The target was a thioesterase superfamily protein.

Target sequence: MDAYGHVNNAVFVRYLEEARIDFLFRPDKDFKQGSVVTRHEIDYKRQLVHRHAPVDIELWVEEIRAASFKVAYEVKDPGQVYVRATTVIVPFDFQAQRPRRLTAEEREFLEEYRDTEDGPDDKKRRIGDEAVAA

Starting minibinder: RKRLRFRIYFKKEPDGRLRAFAVYIRDDGRPAQINVFAQRKDGSFKRVRSVRVDNFTEAEWLAFIQ

Backbone model:
């Protein structure tokens, strides 16, 4: 691959966008009520050059609030992480032209994919504890 | 804990531009859908094809990304 990864970076940005769309508009789950993206953060950890070997992308939900949620991504191969990114998404009512709250169905779906890196490793967060607040 | 997973295969066209195949992987490890992207001259990508492959044999979807 060439000296600069403009092509490489453009690939990943596009793919992260497409992965998010596929996640939100899955056949058995439906965010058809709408949403908007309010922020992207992308951290390029290592240069990825074009090659025949494939790369893996994972997407999960890092944070869920009443009127927003954050999706996280990693682009990697078995040996290393190339890109980490997050996207903040706000449920949006396009007919009323205003933000809306997540529905119970939307929240339940997002909870299926909720994972944090620092881990609500269940042992450390203990049900009922507010360790972070304390 | 679930994560949506996919794997991207790259192919270089004779003119040097990239074509990419994003294979979306179900929880059971089988592919569900393939999106095909072609690189424009400015380096940006355009999705040019999207195919559900959950009823494809392995040979069929592998042939699709070659």
């Amino acid at each position: 691959m060439d000296a600069y990864g403009h092509v490489n970076n453009a690939v990943f940005v596009r793919y992260l966008e497409e992965a998010r769309i596929d996640f939100l508009f899955r056949p058995d789950k439906d965010f058809k009520q709408g949403s908007v993206v309010t922020r992207h953060e992308i951290d390029y950890k290592r240069q990825l050059v074009h090659r025949h070997a494939p790369v893996d992308i994972e997407l999960w939900v890092e944070e869920i609030r009443a009127a927003s949620f954050k999706v996280a991504y990693e682009v990697k191969d078995p040996g290393q992480v190339y890109v980490r990114a997050t996207t903040v998404i706000v449920p949006f009512d396009f007919q009323a032209q205003r933000p809306r709250r997540l529905t119970a169905e939307e929240r339940e779906f997002l909870e299926e994919y909720r994972d944090t890196e620092d881990g609500p490793d269940d042992k450390k967060r203990r049900i009922g504890d507010e360790a972070v607040a304390a | 804990r679930k994560r949506l997973r996919f794997r991207i295969y790259f192919k270089k066209e004779p003119d040097g531009r990239l074509r990419a195949f994003a294979v979306y992987i179900r929880d059971d490890g089988r592919p569900a859908q393939i999106n095909v992207f072609a690189q424009r001259k400015d380096g940006s990508f355009k999705r040019v094809r999207s195919v559900r492959v959950d009823n494809f044999t392995e040979a069929e979807w592998l042939a699709f990304i070659q």

All structures were modeled and all binding outcomes predicted from them, not measured.

## Variant 1

With Lys2→Arg, Leu4→Tyr and Ala22→Gly in the binder, predicted binding was essentially unaffected. Arg2 kept the salt bridge to target Glu112 and hydrogen-bonded to target Tyr113, but lost a backbone hydrogen bond and approached the target's like-charged Arg26. Tyr4 extended leucine's packing on target Phe23 to Asp22, Leu59 and Tyr113, while binder position 22 stayed off the interface. The starting design remained the baseline.

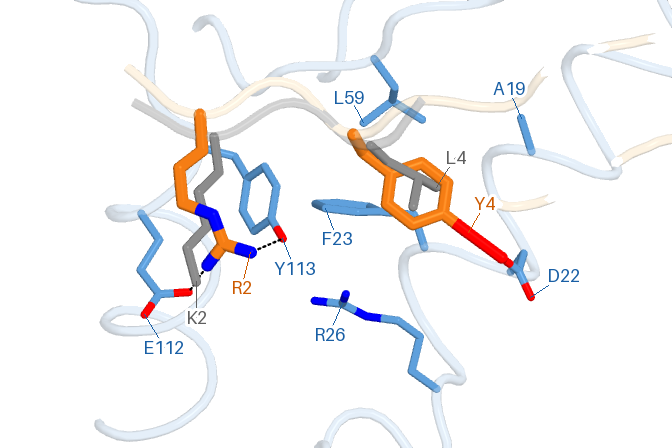
Leu4→Tyr and Lys2→Arg near target Asp22, Phe23, Glu112 and Tyr113, with old side chains gray, new ones orange and target residues blue. Throughout, dashed lines are the polar contacts of just the one model drawn; a bond that most other predictions lack is treated as absent in the text.

## Variant 2

The binder was changed by Arg1→Lys, with no net effect on predicted binding. Lysine still lay against target Asp115 but lost arginine's salt bridge to it, suggesting that this charge pair at the chain's end contributed little. The substitution was not kept.

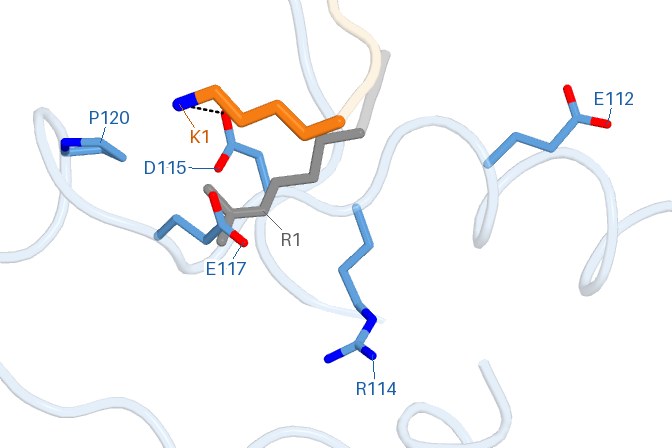
Arg1→Lys near target Arg114, Asp115 and Glu117.

## Variant 3

Following Arg7→His, the binder was predicted to bind less tightly. In the first strand, Arg7 had rested on target Pro54 and paired with target Asp56. A shorter, mostly neutral histidine would probably lose that salt bridge, but the variant could not be placed reliably, so its contacts were unknown. Arg7 stayed.

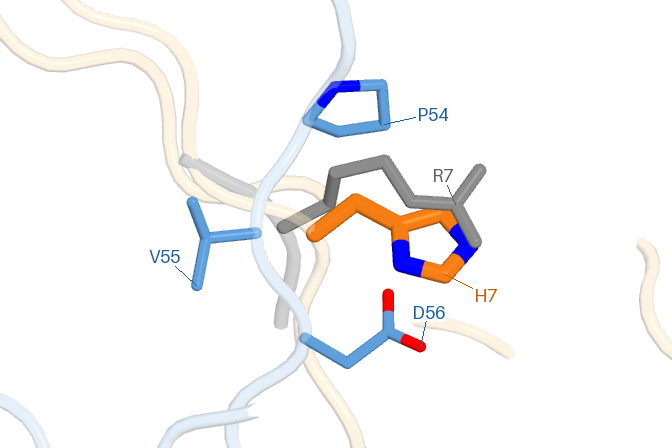
Arg7→His near target Pro54, Val55 and Asp56.

## Variant 4

Lys2→Phe, Phe10→Thr and Tyr24→Lys were expected to make binding neither stronger nor weaker. The binder shifted, and Phe2 left target Glu112 for the patch around target Phe23, Leu59 and Tyr113. Thr10, like the phenylalanine before it, only grazed the target, while Lys24 gained a salt bridge to target Asp22. Gains and losses may have canceled, and the baseline stood.

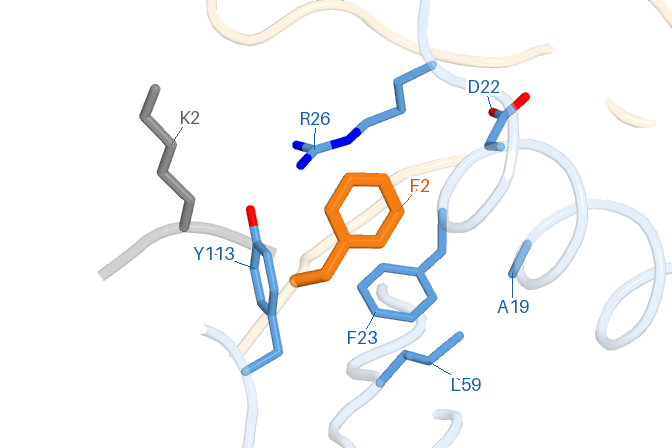
Lys2→Phe near target Phe23, Leu59 and Tyr113, with the old binder overlaid on the new pose.

## Variant 5

Under Tyr24→Arg, interaction with the target was predicted to be favored. The second-strand tyrosine had made no lasting contact, whereas arginine formed a salt bridge to target Asp22, despite the target's nearby Arg26. Charge complementarity plausibly helped, although Lys24 had made the same pairing without net benefit amid other substitutions. This variant became the baseline.

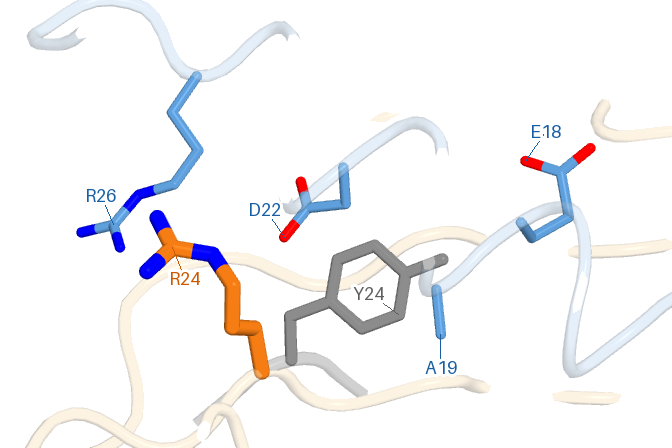
Tyr24→Arg near target Glu18, Asp22 and Arg26.

## Variant 6

The binder received Lys2→Arg and Leu4→Phe, and no net change in modeled binding followed. Phe4 covered more of the surface around target Phe23 than leucine had, while Arg2 again hydrogen-bonded to target Tyr113 and neared target Arg26. Target Asp22 switched its salt bridge from binder Arg24 to binder Arg47. Neither substitution was carried forward from this variant.

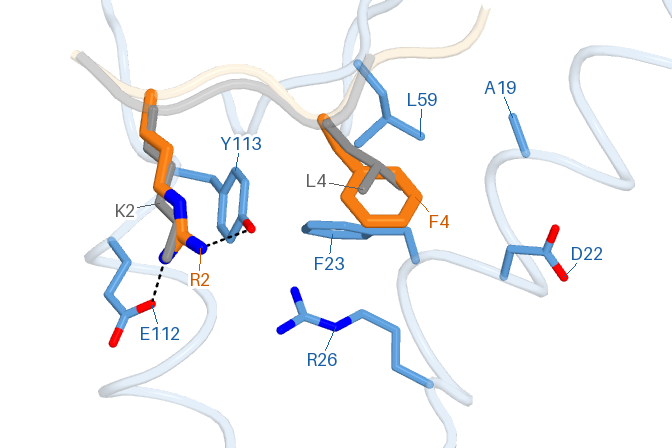
Leu4→Phe and Lys2→Arg near target Phe23, Arg26, Glu112 and Tyr113.

## Variant 7

After Phe10→Ile and Phe37→Leu, the binder was predicted to hold the target more tightly. Ile10 preserved contact with target Tyr15, and third-strand position 37 moved its packing from target Glu18 to that same tyrosine. Binder Asn35 gained a hydrogen bond to Glu18, while binder Ala20 lost contact with Tyr15. Nonpolar and polar groups may thus have found better-matched partners, though neither substitution was tested alone. Both entered the baseline.

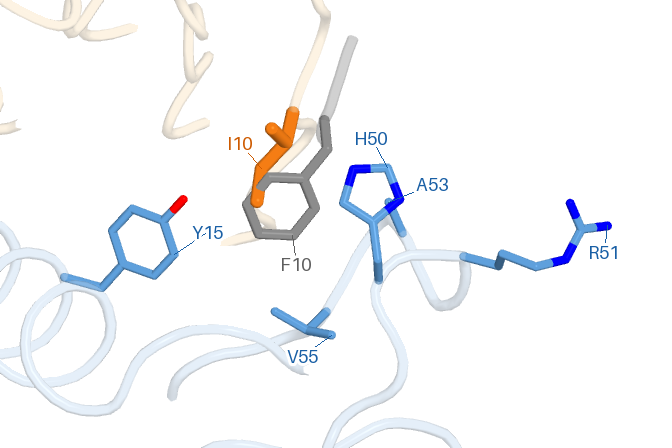
Phe10→Ile near target Tyr15, His50 and Val55.

## Variant 8

Tyr9→Phe was expected to leave binding about as strong as before. Either ring lay against target Pro54, so the hydroxyl appeared dispensable. The baseline kept Tyr9.

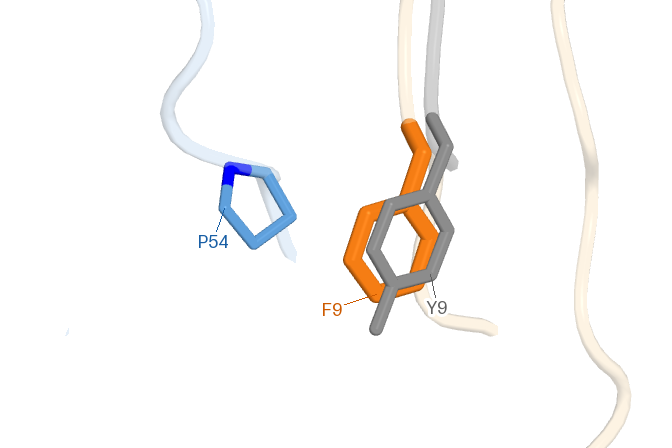
Tyr9→Phe beside target Pro54.

## Variant 9

With Leu4→Ile, Tyr9→Arg and Asn35→Arg, the modeled interaction was disfavored. Ile4 kept the backbone hydrogen bond to target Leu59, and Arg35 replaced a hydrogen bond with salt bridges to target Glu18 and Asp22. However, Arg9 only brushed target Pro54, and binder Ile8 lost its packing against target Val55. Poorer fit along the first strand may have outweighed the new charge pairs. All three substitutions were dropped.

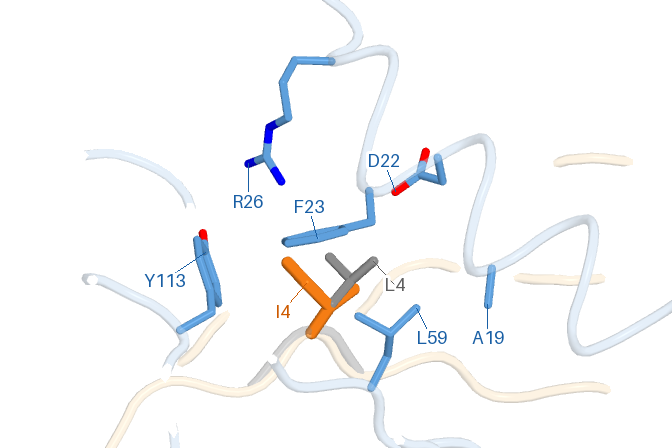
Leu4→Ile near target Phe23, Leu59 and Tyr113.

## Variant 10

The binder's first strand was changed by Leu4→Phe, Arg5→Val and Phe6→Val, and predicted binding was enhanced. Phe4 reached beyond target Asp22 and Phe23 to pack against Arg26, Leu59 and Tyr113. Val5 gave up a salt bridge to target Glu58 and touched target Asp56, while Val6 still met target Ala19. Binder Arg24 lost its salt bridge.

Valine suits β-strands, and a smaller residue at position 6 may have made room for Phe4, which had brought no net gain in variant 6. The contributions could not be separated, and all three joined the baseline.

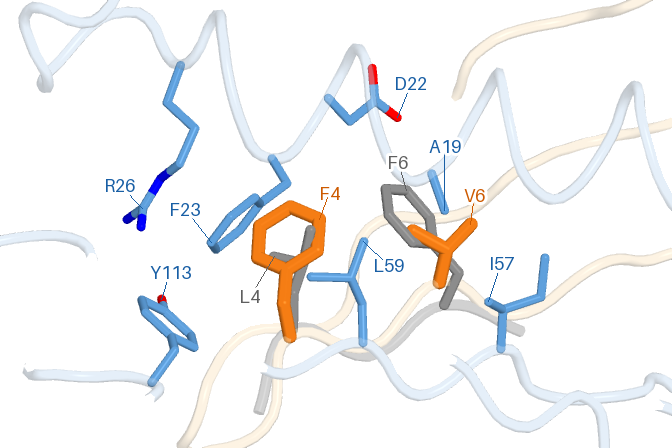
Leu4→Phe and Phe6→Val near target Ala19, Phe23, Ile57 and Tyr113.

## Variant 11

Following Val5→Ile, the binder was predicted to bind about as tightly as the baseline. Both β-branched side chains leaned on target Asp56, and the extra carbon found no new partner. Binder Phe45 lost its backbone hydrogen bond to target Arg14 without evident cost. Val5 was retained.

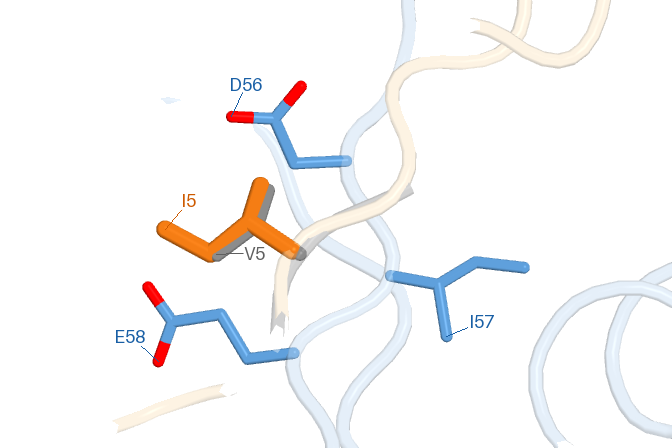
Val5→Ile near target Asp56, Ile57 and Glu58.

## Variant 12

Arg3→Lys, Ala63→Arg and Ile65→Met were expected to make binding weaker. Arg3 had packed against target Glu58 and Trp60 and paired with target Asp115, whereas Lys3 made only a salt bridge to Glu58. Binder Leu37 also lost contact with target Tyr15. Arginine's flat guanidinium group may suit the tryptophan better, but the two helix substitutions, though off the interface, could have acted indirectly. None was adopted.

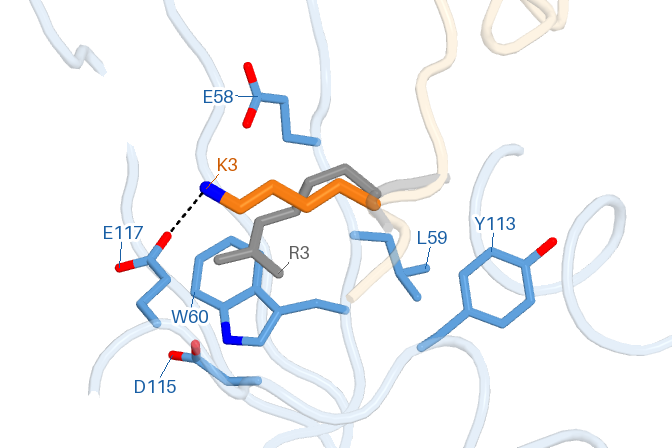
Arg3→Lys near target Glu58, Trp60 and Asp115.

## Variant 13

Under Val6→Ala and Lys46→Arg, the interaction was predicted to be less favorable. Ala6 kept the backbone hydrogen bond to target Ile57 but no longer reached target Ala19. Binder position 46 lost its glancing contact with target Arg14, and neighboring Phe45 lost its hydrogen bond to that residue. Either site could have accounted for the decline, and the baseline was unchanged.

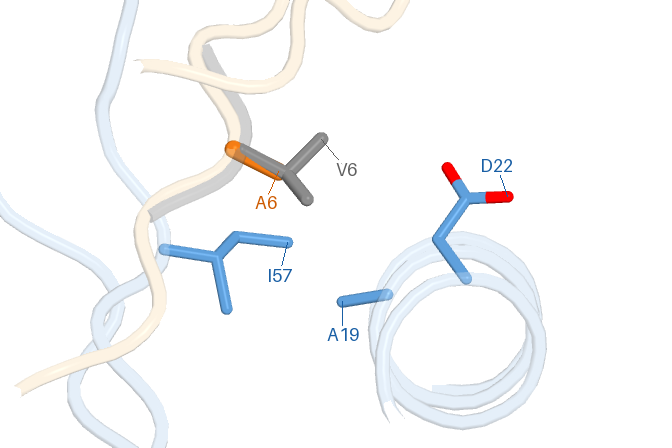
Val6→Ala near target Ala19, Asp22 and Ile57.

## Variant 14

The binder was altered by Ile10→Trp, and an improvement in predicted binding followed. Isoleucine had touched target Tyr15 and His50. Tryptophan kept both, added target Leu48, Arg51 and Val55, and hydrogen-bonded to Tyr15. The broad indole probably filled this site more completely while supplying a polar group that isoleucine lacks. Trp10 entered the baseline.

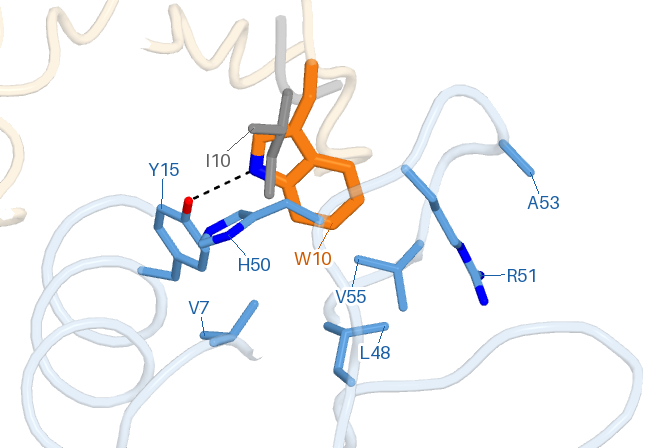
Ile10→Trp among target Tyr15, Leu48, His50, Arg51 and Val55.

## Variant 15

After Lys2→Arg alone, computed binding was about as tight as the baseline's. Arginine kept the salt bridge to target Glu112 and traded packing there for a hydrogen bond to target Tyr113, apparently an even exchange. Lys2 stayed.

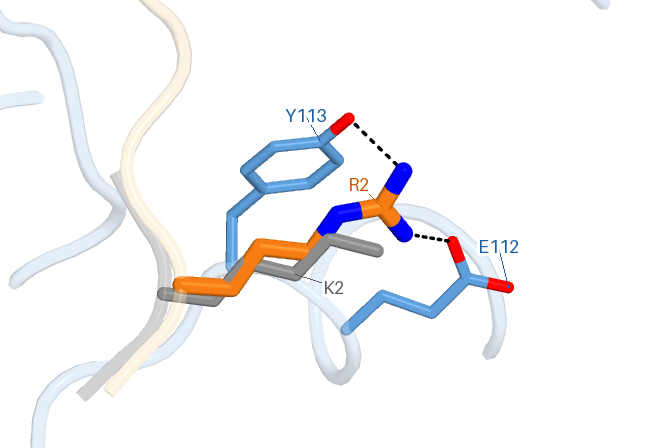
Lys2→Arg beside target Glu112 and Tyr113.

## Variant 16

Arg1→Met and Arg7→Pro were expected to weaken binding. Met1 settled against target Arg114 and Asp115, where arginine had made only marginal contact. Pro7 lost the salt bridge to target Asp56 and the packing against target Pro54, and binder Phe4 no longer packed against target Leu59. Proline also tends to distort strands, making position 7 the likelier cause. Both substitutions were discarded.

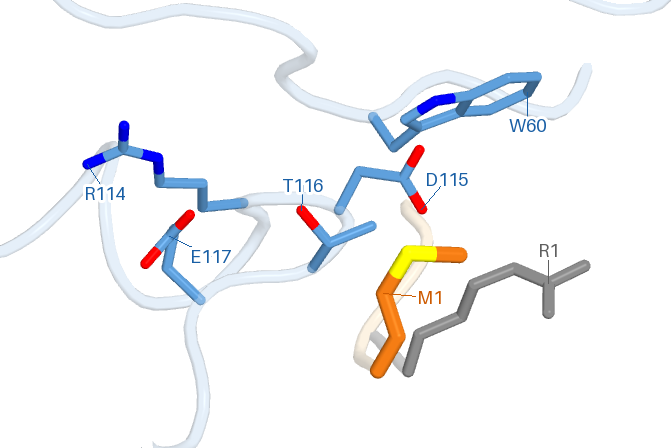
Arg1→Met near target Trp60, Arg114 and Asp115.

## Final design and target preferences

Variant 14 was the best design, with far better predicted binding than the start. It carried Leu4→Phe, Arg5→Val, Phe6→Val, Phe10→Trp, Tyr24→Arg and Phe37→Leu.

Final sequence: RKRFVVRIYWKKEPDGRLRAFAVRIRDDGRPAQINVLAQRKDGSFKRVRSVRVDNFTEAEWLAFIQ

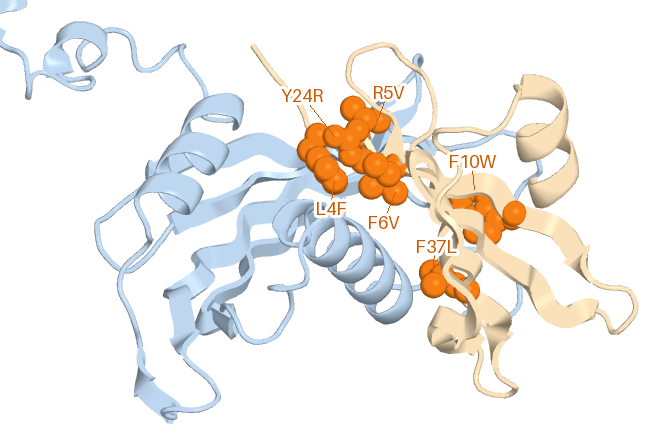
The final complex, with the target pale blue, the binder pale orange and side chains that differ from the start as orange spheres.

The predictions favored a first strand whose positions 4, 6 and 8 made backbone hydrogen bonds to target Leu59, Ile57 and Val55. Along it, single substitutions most clearly supported tryptophan at 10, beside target Tyr15, and arginine at 7, opposite target Asp56. Phenylalanine at 4 was favored together with valines at 5 and 6. Position 5 also accepted isoleucine, and position 9 took either tyrosine or phenylalanine against target Pro54.

Around that strand, the models favored basic side chains facing acidic patches: lysine or arginine at 2 for target Glu112, and arginine at 3 for target Glu58 and nearby Trp60. Binder Asn35 and Arg47 engaged target Glu18 and Asp22, while binder Leu37 and Phe45 gave target Tyr15 hydrophobic cover. Arg24 helped when introduced, although its salt bridge did not persist.

The predictions argued against histidine or proline at 7 and against variants that gave up packing at 3, 6 or 9, although only the histidine was tested alone.